Changing a nanobody against YoeB, swap by swap

The nanobody covered a surface formed by the N-terminal strand and neighboring helices of YoeB, a putative mRNA interferase from Spirosoma. Exposed backbone ran along one side of this surface, beside a patch of hydrophobic side chains with charged residues at its rim. All structures and binding outcomes described here were computational predictions, and none was measured.

Target sequence: MRTTRIQPEALEHLSEWATYEPKLLKRIFRILEECCRTPFEGIGKPEALKGDKRGLWSRRITDEHRIVYDVTDSEIIVHALKGHYED

Starting nanobody: QVQLVESGGGSVQAGGSLRLSCAASGYSLRNYVIGWFRQAPGKEREGVAALLAAIDAAYYADSVKGRFTVSLDNAKNTVYLQMNSLKPEDTALYYCAAVPAEYLNLLNSGGYAYWGQGTQVTVSA

Predicted starting complex, target first:
């Protein structure tokens, strides 16, 4: 089971959600817990990213917002919890 | 270094309530994720609740959701676990644990760096 590491920008996004839309925090936390067990399957339509973000993954928080993360042998590294990638 | 001391354990009848405390010394818990874990005899340790203290955001195991509440008293540098509607299956040794916030490991015990000694909770039928 992998551990989680959250990058400074993503931690700022969590703080913003706590202020402006705290209901999303429960969904974000559930997705992060699941990522540690099943990094490539589950809630939020996990999708491998392409182009400049190749090697990273995303899961949907809402229609507008994604969790963007990297998967190593031991860690889930969270890069963003706000916004979404462009195709 | 964060040093953690749990207290507030004891024996109660099913349906009762207890409040556990986790007092920290050394560093402010505000920069930490604080987790509560429990271990019953013959079972693996399991995560119960976690608090990302800086933003007062909590996450709970499904088995305790709606019954347990985690909170922080910044002035006392103490995290509480309020346990309501207790059941015999909640009987366990309860630990608090902490990790710096950038290692956001909610219910995964393997992600926590600092641990208390534990406080016993016993719920009789």
């Amino acid at each position: 089971m992998r551990t989680t590491r959250i990058q400074p920008e993503a931690l700022e996004h969590l703080s913003e959600w706590a202020t402006y839309e705290p209901k999303l925090l429960k969904r974000i936390f559930r997705i992060l817990e699941e990522c540690c067990r099943t990094p490539f399957e589950g809630i939020g339509k996990p999708e491998a990213l392409k182009g400049d973000k190749r090697g990273l993954w995303s899961r949907r928080i809402t229609d507008e917002h994604r969790i963007v993360y990297d998967v190593t042998d031991s860690e889930i590294i969270v890069h963003a919890l706000k916004g979404h990638y462009e195709d | 270094q964060v040093q953690l001391v749990e207290s507030g354990g004891g024996s109660v009848q099913a349906g009762g309530s207890l409040r556990l405390s986790c007092a920290a010394s050394g560093y402010s818990l505000r920069n930490y994720v604080i987790g509560w874990f429990r271990q019953a005899p013959g079972k693996e340790r399991e995560g119960v609740a976690a608090l990302l203290a800086a933003i007062d955001a909590a996450y709970y195991a499904d088995s305790v959701k709606g019954r347990f509440t985690v909170s922080l008293d910044n002035a006392k540098n103490t995290v509480y676990l309020q346990m309501n509607s207790l059941k015999p299956e909640d009987t366990a040794l309860y630990y608090c644990a902490a990790v710096p916030a950038e290692y956001l490991n909610l219910l995964n015990s393997g992600g926590y760096a600092y641990w208390g000694q534990g406080t016993q909770v016993t719920v009789s039928a």

Residues are numbered sequentially along each chain, with no antibody numbering scheme. At the start, the binder's CDR2 lay against the target's helices, near Leu14 and Phe29, while CDR3 followed the strand from Met1 to Ile6 and also reached Phe29 and Glu33. Each mutant was made from, and compared with, the best design so far, called the working design.

1. Swapping L52F and L104F together was computed to be about neutral. Binder Leu52 had only grazed target Leu11 and Leu14, whereas phenylalanine rested against both. Binder Phe104 kept the leucine's contact with target Ile6 and also reached Phe29. This fuller hydrophobic contact brought no clear gain, and neither swap was kept.

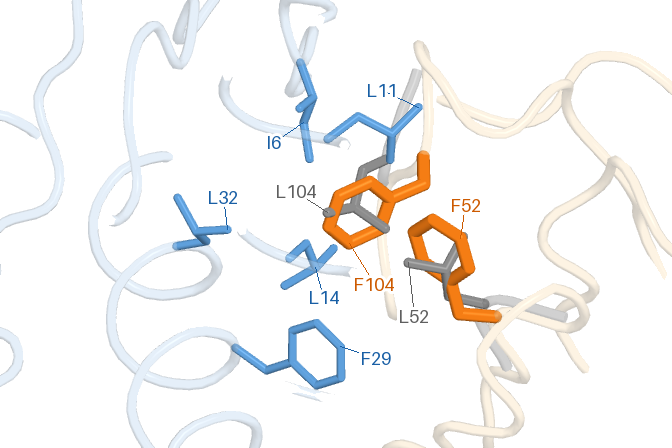
L52F and L104F near target Ile6, Leu11, Leu14 and Phe29, with old side chains in gray, new ones in orange and target residues in blue. In every panel, a dashed line is a polar contact in that particular model; the text follows the consensus of the predictions, so the two can differ.

2. N105T, in CDR3, was computed to be unfavorable. Binder Asn105 had lain against target Thr3 and Thr4 and hydrogen-bonded to the Thr4 backbone. Threonine scarcely reached either, although binder Leu104 picked up backbone bonding to Thr4. A branched side chain may have fitted poorly so close to the strand, and the swap was dropped.

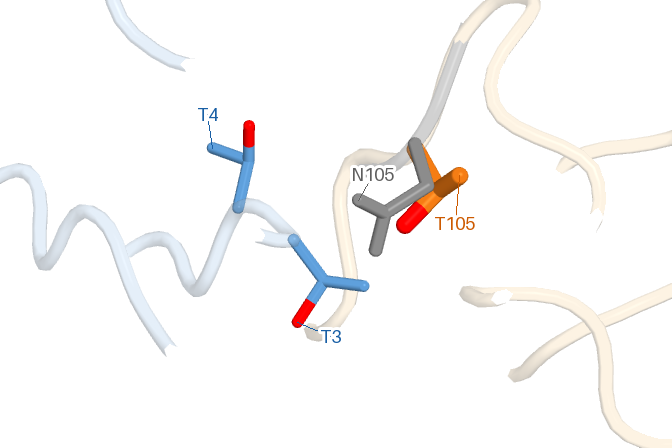
N105T beside target Thr3 and Thr4.

3. On its own, L52F made little computed difference. The ring again settled against target Leu11 and Leu14, and binder Leu104 reached Phe29, but binder Ile55 lost touch with Leu14. Contact seemed to be redistributed more than added, and the starting sequence remained the working design.

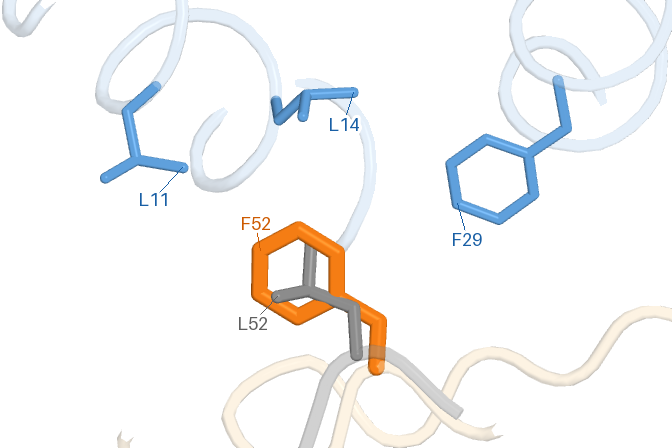
L52F among target Leu11, Leu14 and Phe29.

4. The pair I55V and N105R was computed to be unfavorable. Shortening binder Ile55 traded target Leu14 and Ala18 for Leu11, while keeping Ser15. Binder Arg105 hydrogen-bonded to target Thr3 and the Thr4 backbone, but binder Asn108 lost its bond to the backbone of target Arg2. Either swap could have been responsible, and both were discarded.

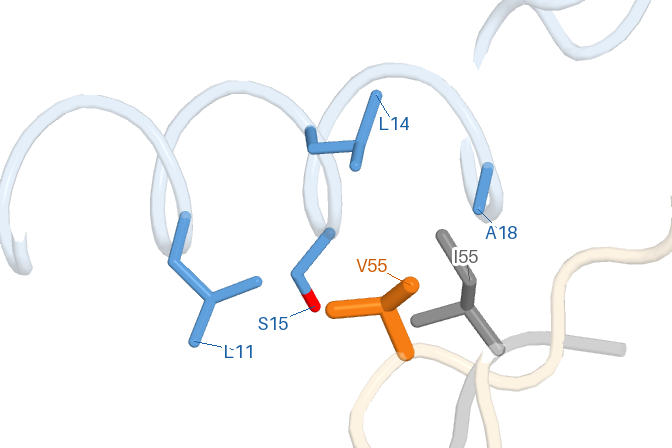
I55V near target Leu11, Leu14, Ser15 and Ala18.

5. L107R was computed to be strongly unfavorable and was not kept. Binder Leu107 had leaned on target Glu33, so a salt bridge might have seemed plausible, but the mutant could not be placed reliably on the target. A nearby opposite charge was evidently no guarantee that arginine could replace a compact hydrophobic side chain.

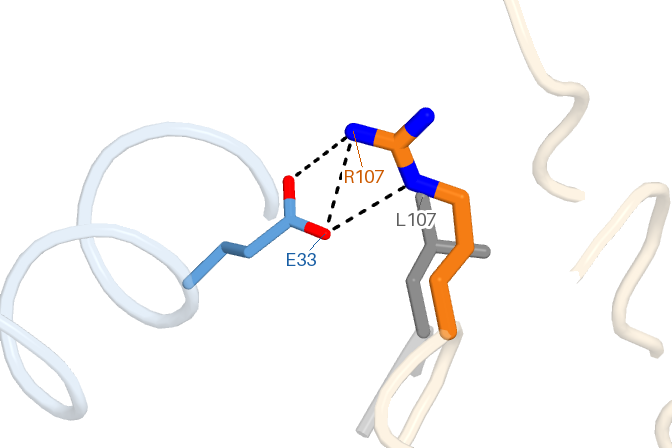
L107R beside target Glu33.

6. For L104F, L106F and S109P together, the computed effect was unfavorable. Binder Phe104 touched target Ile6 and Phe29 and made a backbone hydrogen bond to Thr4, while binder Phe106 spread from Phe29 to Leu32 and Glu33. Binder position 109 had no lasting contact before or after. The binder's Asn105 drew away from target Thr4, and its Asn108 lost the bond to Arg2. Proline may have constrained the loop, but its effect was not isolated, and the set was dropped.

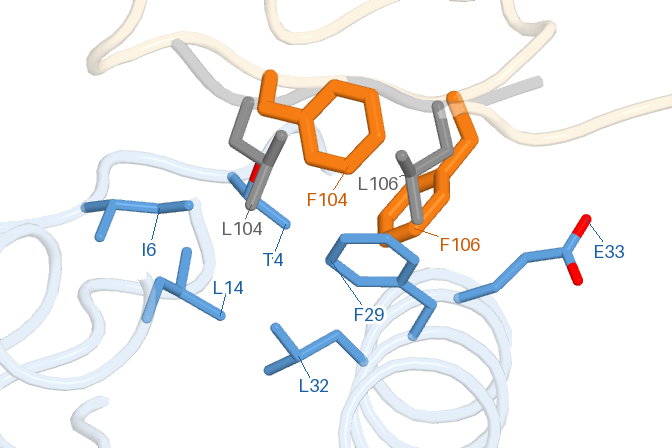
L104F and L106F near target Thr4, Ile6, Phe29, Leu32 and Glu33.

7. Combining N105K with G110S was computed to be very unfavorable. Binder Asn105 had bonded to the target's Thr4 backbone and binder Gly110 had brushed Thr3, but the mutant gave no dependable binding arrangement. Crowding near the strand or lost loop flexibility could have been the cause. Neither swap was kept.

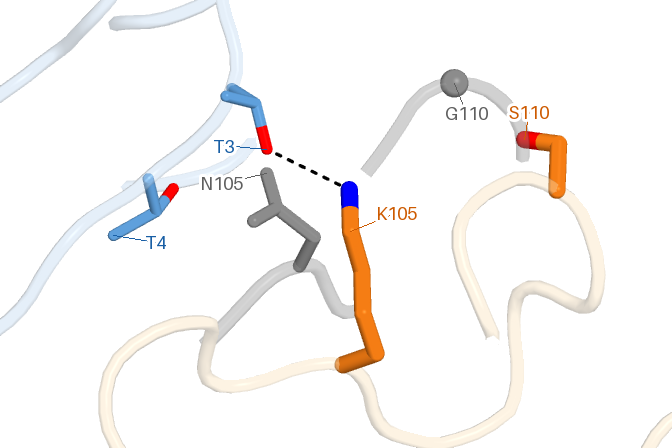
N105K and G110S near target Thr3 and Thr4.

8. V33T, L104F and L106F together were computed to be favorable. Binder Phe104 lay against target Phe29 and paired its backbone with Thr4, and binder Phe106 covered Phe29, Leu32 and Glu33. Binder Glu102 also gained contact with target Arg5. Position 33, in the binder's CDR1, made no consistent contact with either side chain. The same rings had appeared in mutant 6, so adding Thr33, omitting Pro109 or both mattered, for reasons the contacts did not reveal. All three swaps entered the working design.

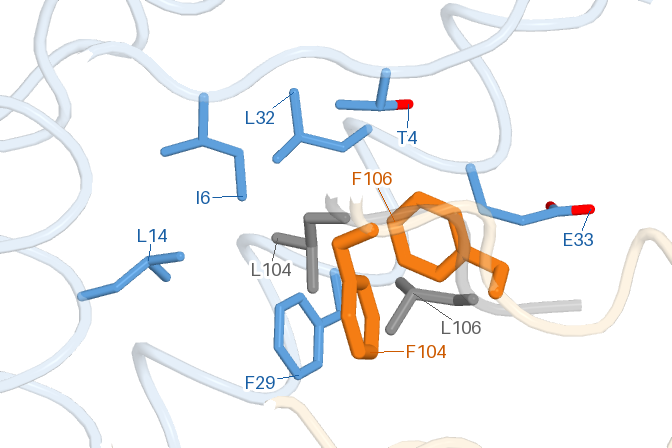
L104F and L106F with target Thr4, Ile6, Leu14, Phe29, Leu32 and Glu33.

9. N105G was computed to be favorable and was carried forward. The binder gave up the asparagine's hydrogen bond to the target's Thr4 backbone, and glycine only skimmed Thr3. That bond was therefore dispensable here. Glycine may have relieved crowding or eased the bend between binder Phe104 and Phe106, consistent with the poor showing of the mutants carrying threonine, arginine or lysine.

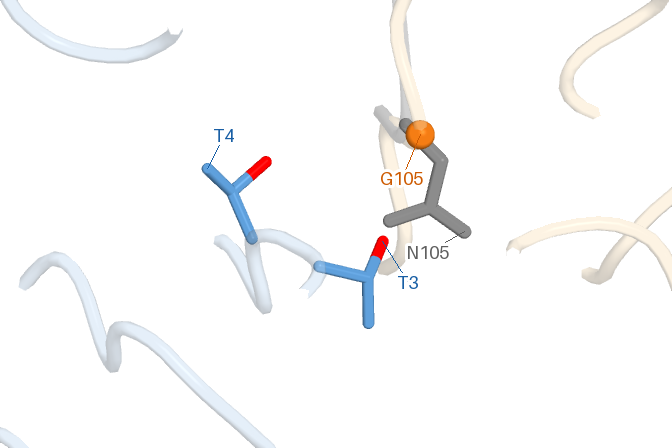
N105G beside target Thr3 and Thr4.

10. The computed effect of G110R was strongly unfavorable, and glycine stayed. Neither residue at binder position 110 held a contact with the target, so the interface offered no direct explanation. Glycine can adopt backbone angles that other residues resist, and CDR3 may have depended on that.

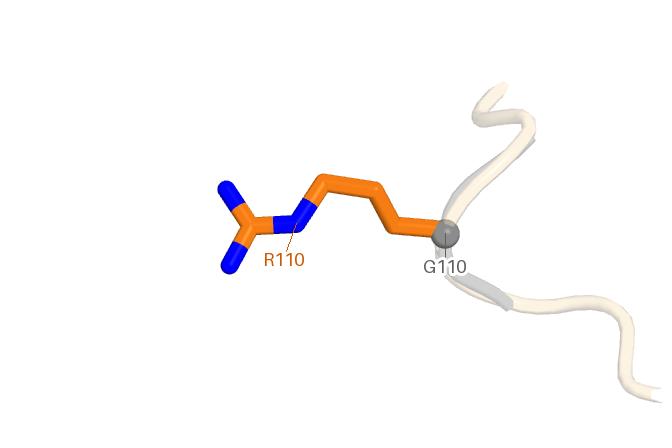
G110R, with no target residue close enough to be drawn.

11. L52F with N108Y was computed to be favorable. Binder Phe52 now met target Phe29, where leucine had only brushed Ile6, Leu11 and Leu14. Binder Tyr108 lay against target Met1, as asparagine had. The binder's Ala54, Ile55 and Phe104 gained contact with target Leu11, Phe29 and Ile6, respectively, suggesting a snugger hydrophobic cluster, though Phe104 lost a hydrogen bond to Thr4. L52F had been neutral in an earlier background, and neither swap could be credited alone. Both joined the working design.

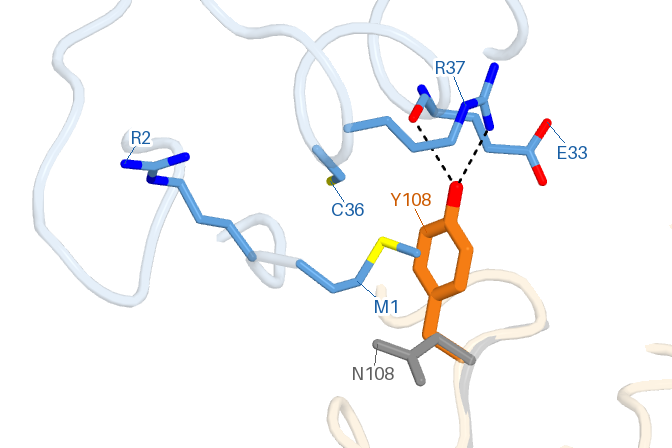
N108Y near target Met1, Arg2, Glu33 and Cys36.

12. The triple swap F52E, A54K and F104Y was computed to be highly unfavorable. The binder's Phe52 had touched target Phe29, its Ala54 had touched Leu11, and its Phe104 had spanned Ile6, Leu11, Leu14 and Phe29. No trustworthy complex emerged for the mutant. Bringing charges and a hydroxyl into this oily patch probably cost too much in lost hydration, and the set was discarded.

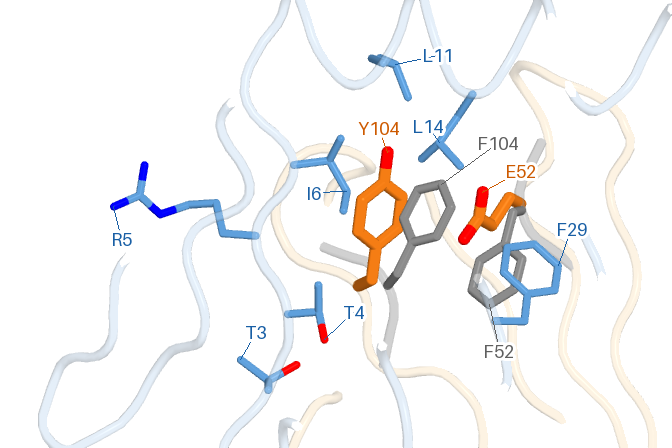
F52E and F104Y laid onto the earlier design's pose, near target Ile6, Leu11, Leu14 and Phe29.

13. F52L and Y59L were computed to be strongly unfavorable as a pair and were dropped. Both leucines still reached target Phe29, but binder position 59 lost its contact and hydrogen bond with Glu33, and binder Ala57 slipped off Phe29. Tyrosine had offered a ring to the hydrophobic patch and a hydroxyl to its acidic rim. Losing that combination was a plausible cause, though F52L may have contributed.

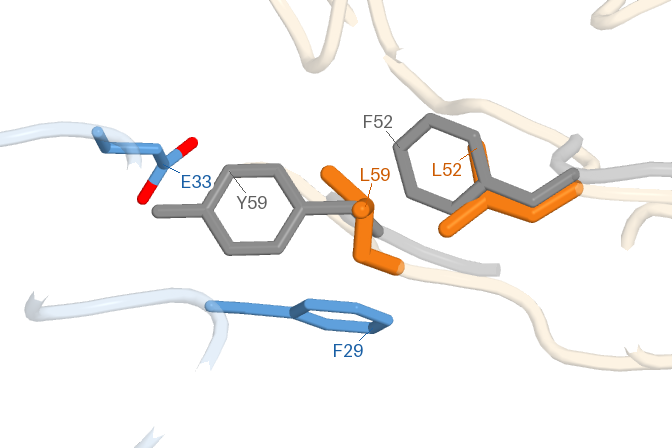
F52L and Y59L near target Phe29 and Glu33.

14. A large unfavorable change was computed for Y59V, F106Y and Y108G together. Binder Val59 kept target Phe29 but lost Glu33, binder Tyr106 kept Phe29 but lost Leu32, and binder Gly108 no longer held Met1. Neighboring CDR2 residues also came away from the helices. With losses so widespread, no single swap could be blamed, and none was kept.

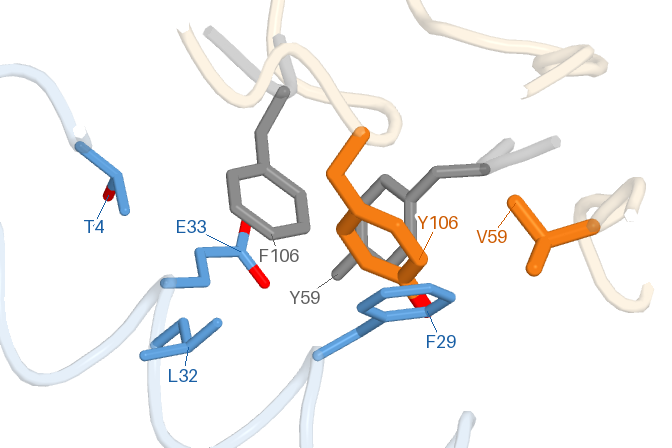
Y59V and F106Y near target Phe29, Leu32 and Glu33.

15. The single reversion F106L was computed to be strongly unfavorable. Leucine still reached target Phe29 and Leu32, and even Glu33, but the binder's Ala54, Ile55 and Tyr103 lost target Leu11, Phe29 and Thr3, respectively. The larger, flat ring apparently helped seat both loops. This isolated the value of binder Phe106, which stayed.

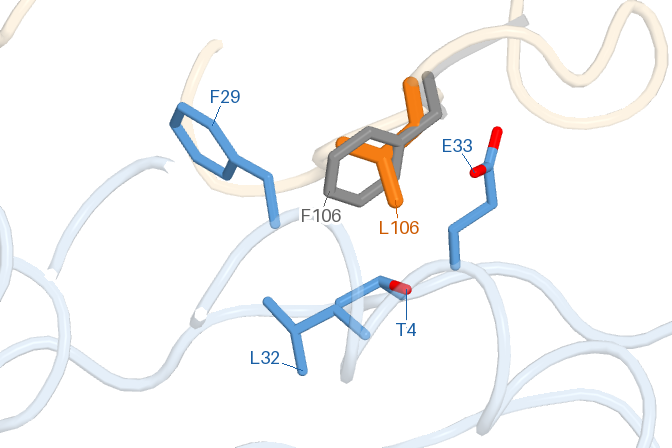
F106L near target Thr4, Phe29, Leu32 and Glu33.

16. F52D, too, was computed to be very unfavorable and was not kept. Binder Phe52 had rested against target Phe29, and with aspartate no credible complex was obtained. As the only swap, it suggested that a carboxylate was poorly tolerated on this hydrophobic surface, in line with mutant 12.

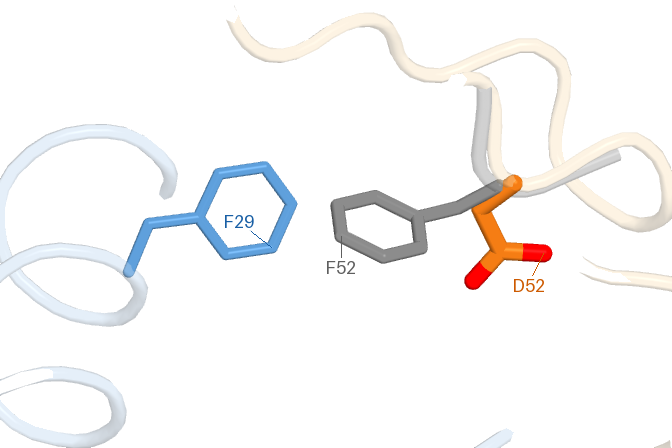
F52D laid onto the earlier design's pose, beside target Phe29.

17. E102D with Y108R was computed to be roughly neutral. Binder Asp102 kept the backbone hydrogen bond with target Ile6 but lost contact with Arg5. Binder Arg108 retained target Met1, reached Cys36 and bonded to the Arg2 backbone. The changes may have offset each other, or both positions may have been tolerant. The working design stayed as it was.

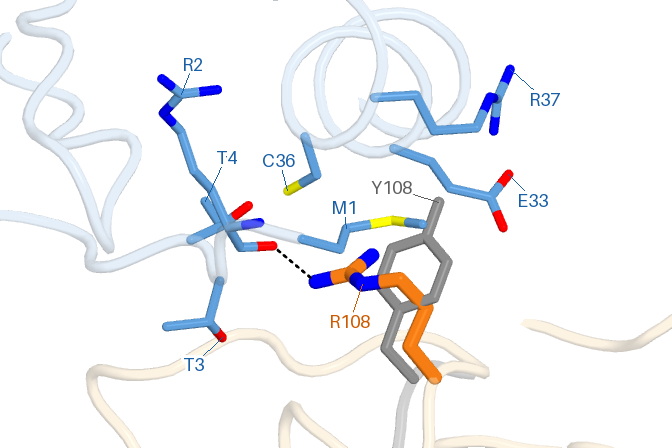
Y108R near target Met1, Arg2, Thr3 and Cys36.

18. F52M left the computed outcome essentially unchanged and was not adopted. Binder Met52 kept target Phe29 and extended to Ile6 and Leu14. CDR3 gained backbone hydrogen bonds to the strand, while binder Ala54 and Ile55 lost target Leu11 and Phe29. Position 52 thus seemed to need hydrophobic bulk more than aromaticity.

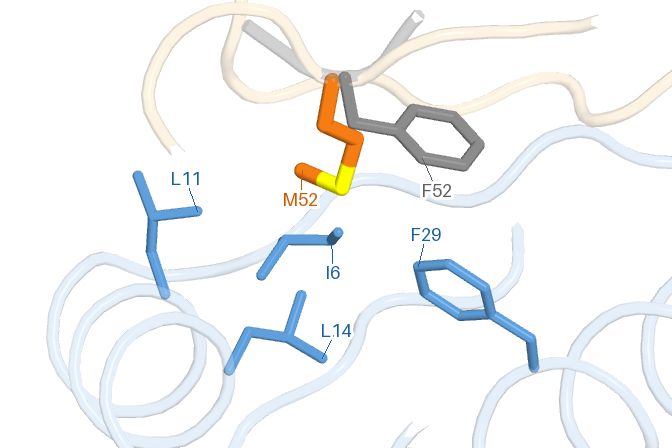
F52M among target Ile6, Leu11, Leu14 and Phe29.

19. A58F was computed to have little effect. Binder position 58 only grazed target Phe29 with either side chain, although binder Ile55 regained target Ala18. The added ring probably pointed away from the useful surface, and alanine stayed.

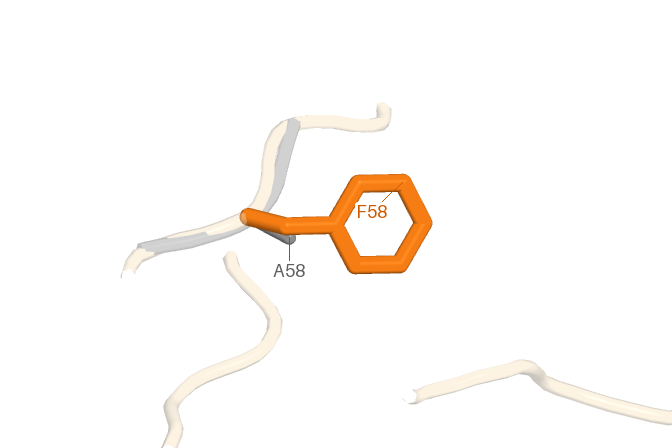
A58F, with no target residue near enough to be drawn.

The best design overall was mutant 11, carrying V33T, L52F, L104F, N105G, L106F and N108Y. It was computed to be far more favorable than the start, with a confidently predicted interface.

Final nanobody: QVQLVESGGGSVQAGGSLRLSCAASGYSLRNYTIGWFRQAPGKEREGVAALFAAIDAAYYADSVKGRFTVSLDNAKNTVYLQMNSLKPEDTALYYCAAVPAEYFGFLYSGGYAYWGQGTQVTVSA

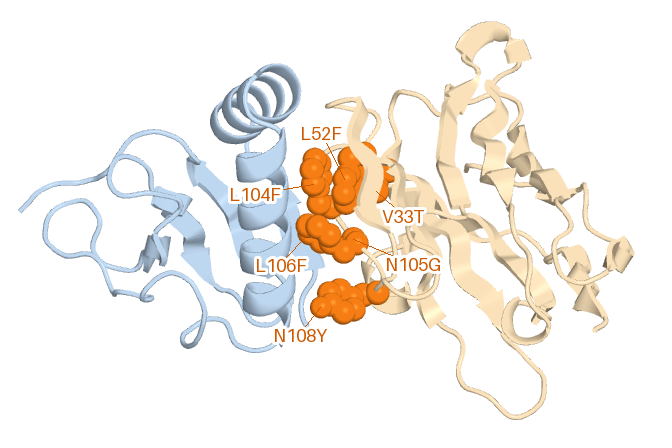
The whole final complex, with the target in pale blue, the binder in pale orange and side chains that differ from the start as orange spheres.

Overall, the predictions favored a hydrophobic cluster around target Phe29, extending to Ile6, Leu11, Leu14 and Leu32. The binder supplied it with phenylalanine or methionine at 52, phenylalanine at 104 and 106, and support from Ala54, Ile55 and Ala57. The evidence for a ring was clearest at 106. Binder Tyr59 linked this cluster to target Glu33, and both mutants that replaced it fared much worse, albeit alongside other swaps.

Along the target's strand, the predictions favored backbone pairing of binder 102 with Ile6 and binder 104 with Thr4, together with glycine at 105 and 110. Binder position 108, beside target Met1, appeared to accept tyrosine or arginine. They argued against acidic residues at binder 52, arginine at 107 or 110, branched or long side chains at 105, and shrinking Phe106 to leucine.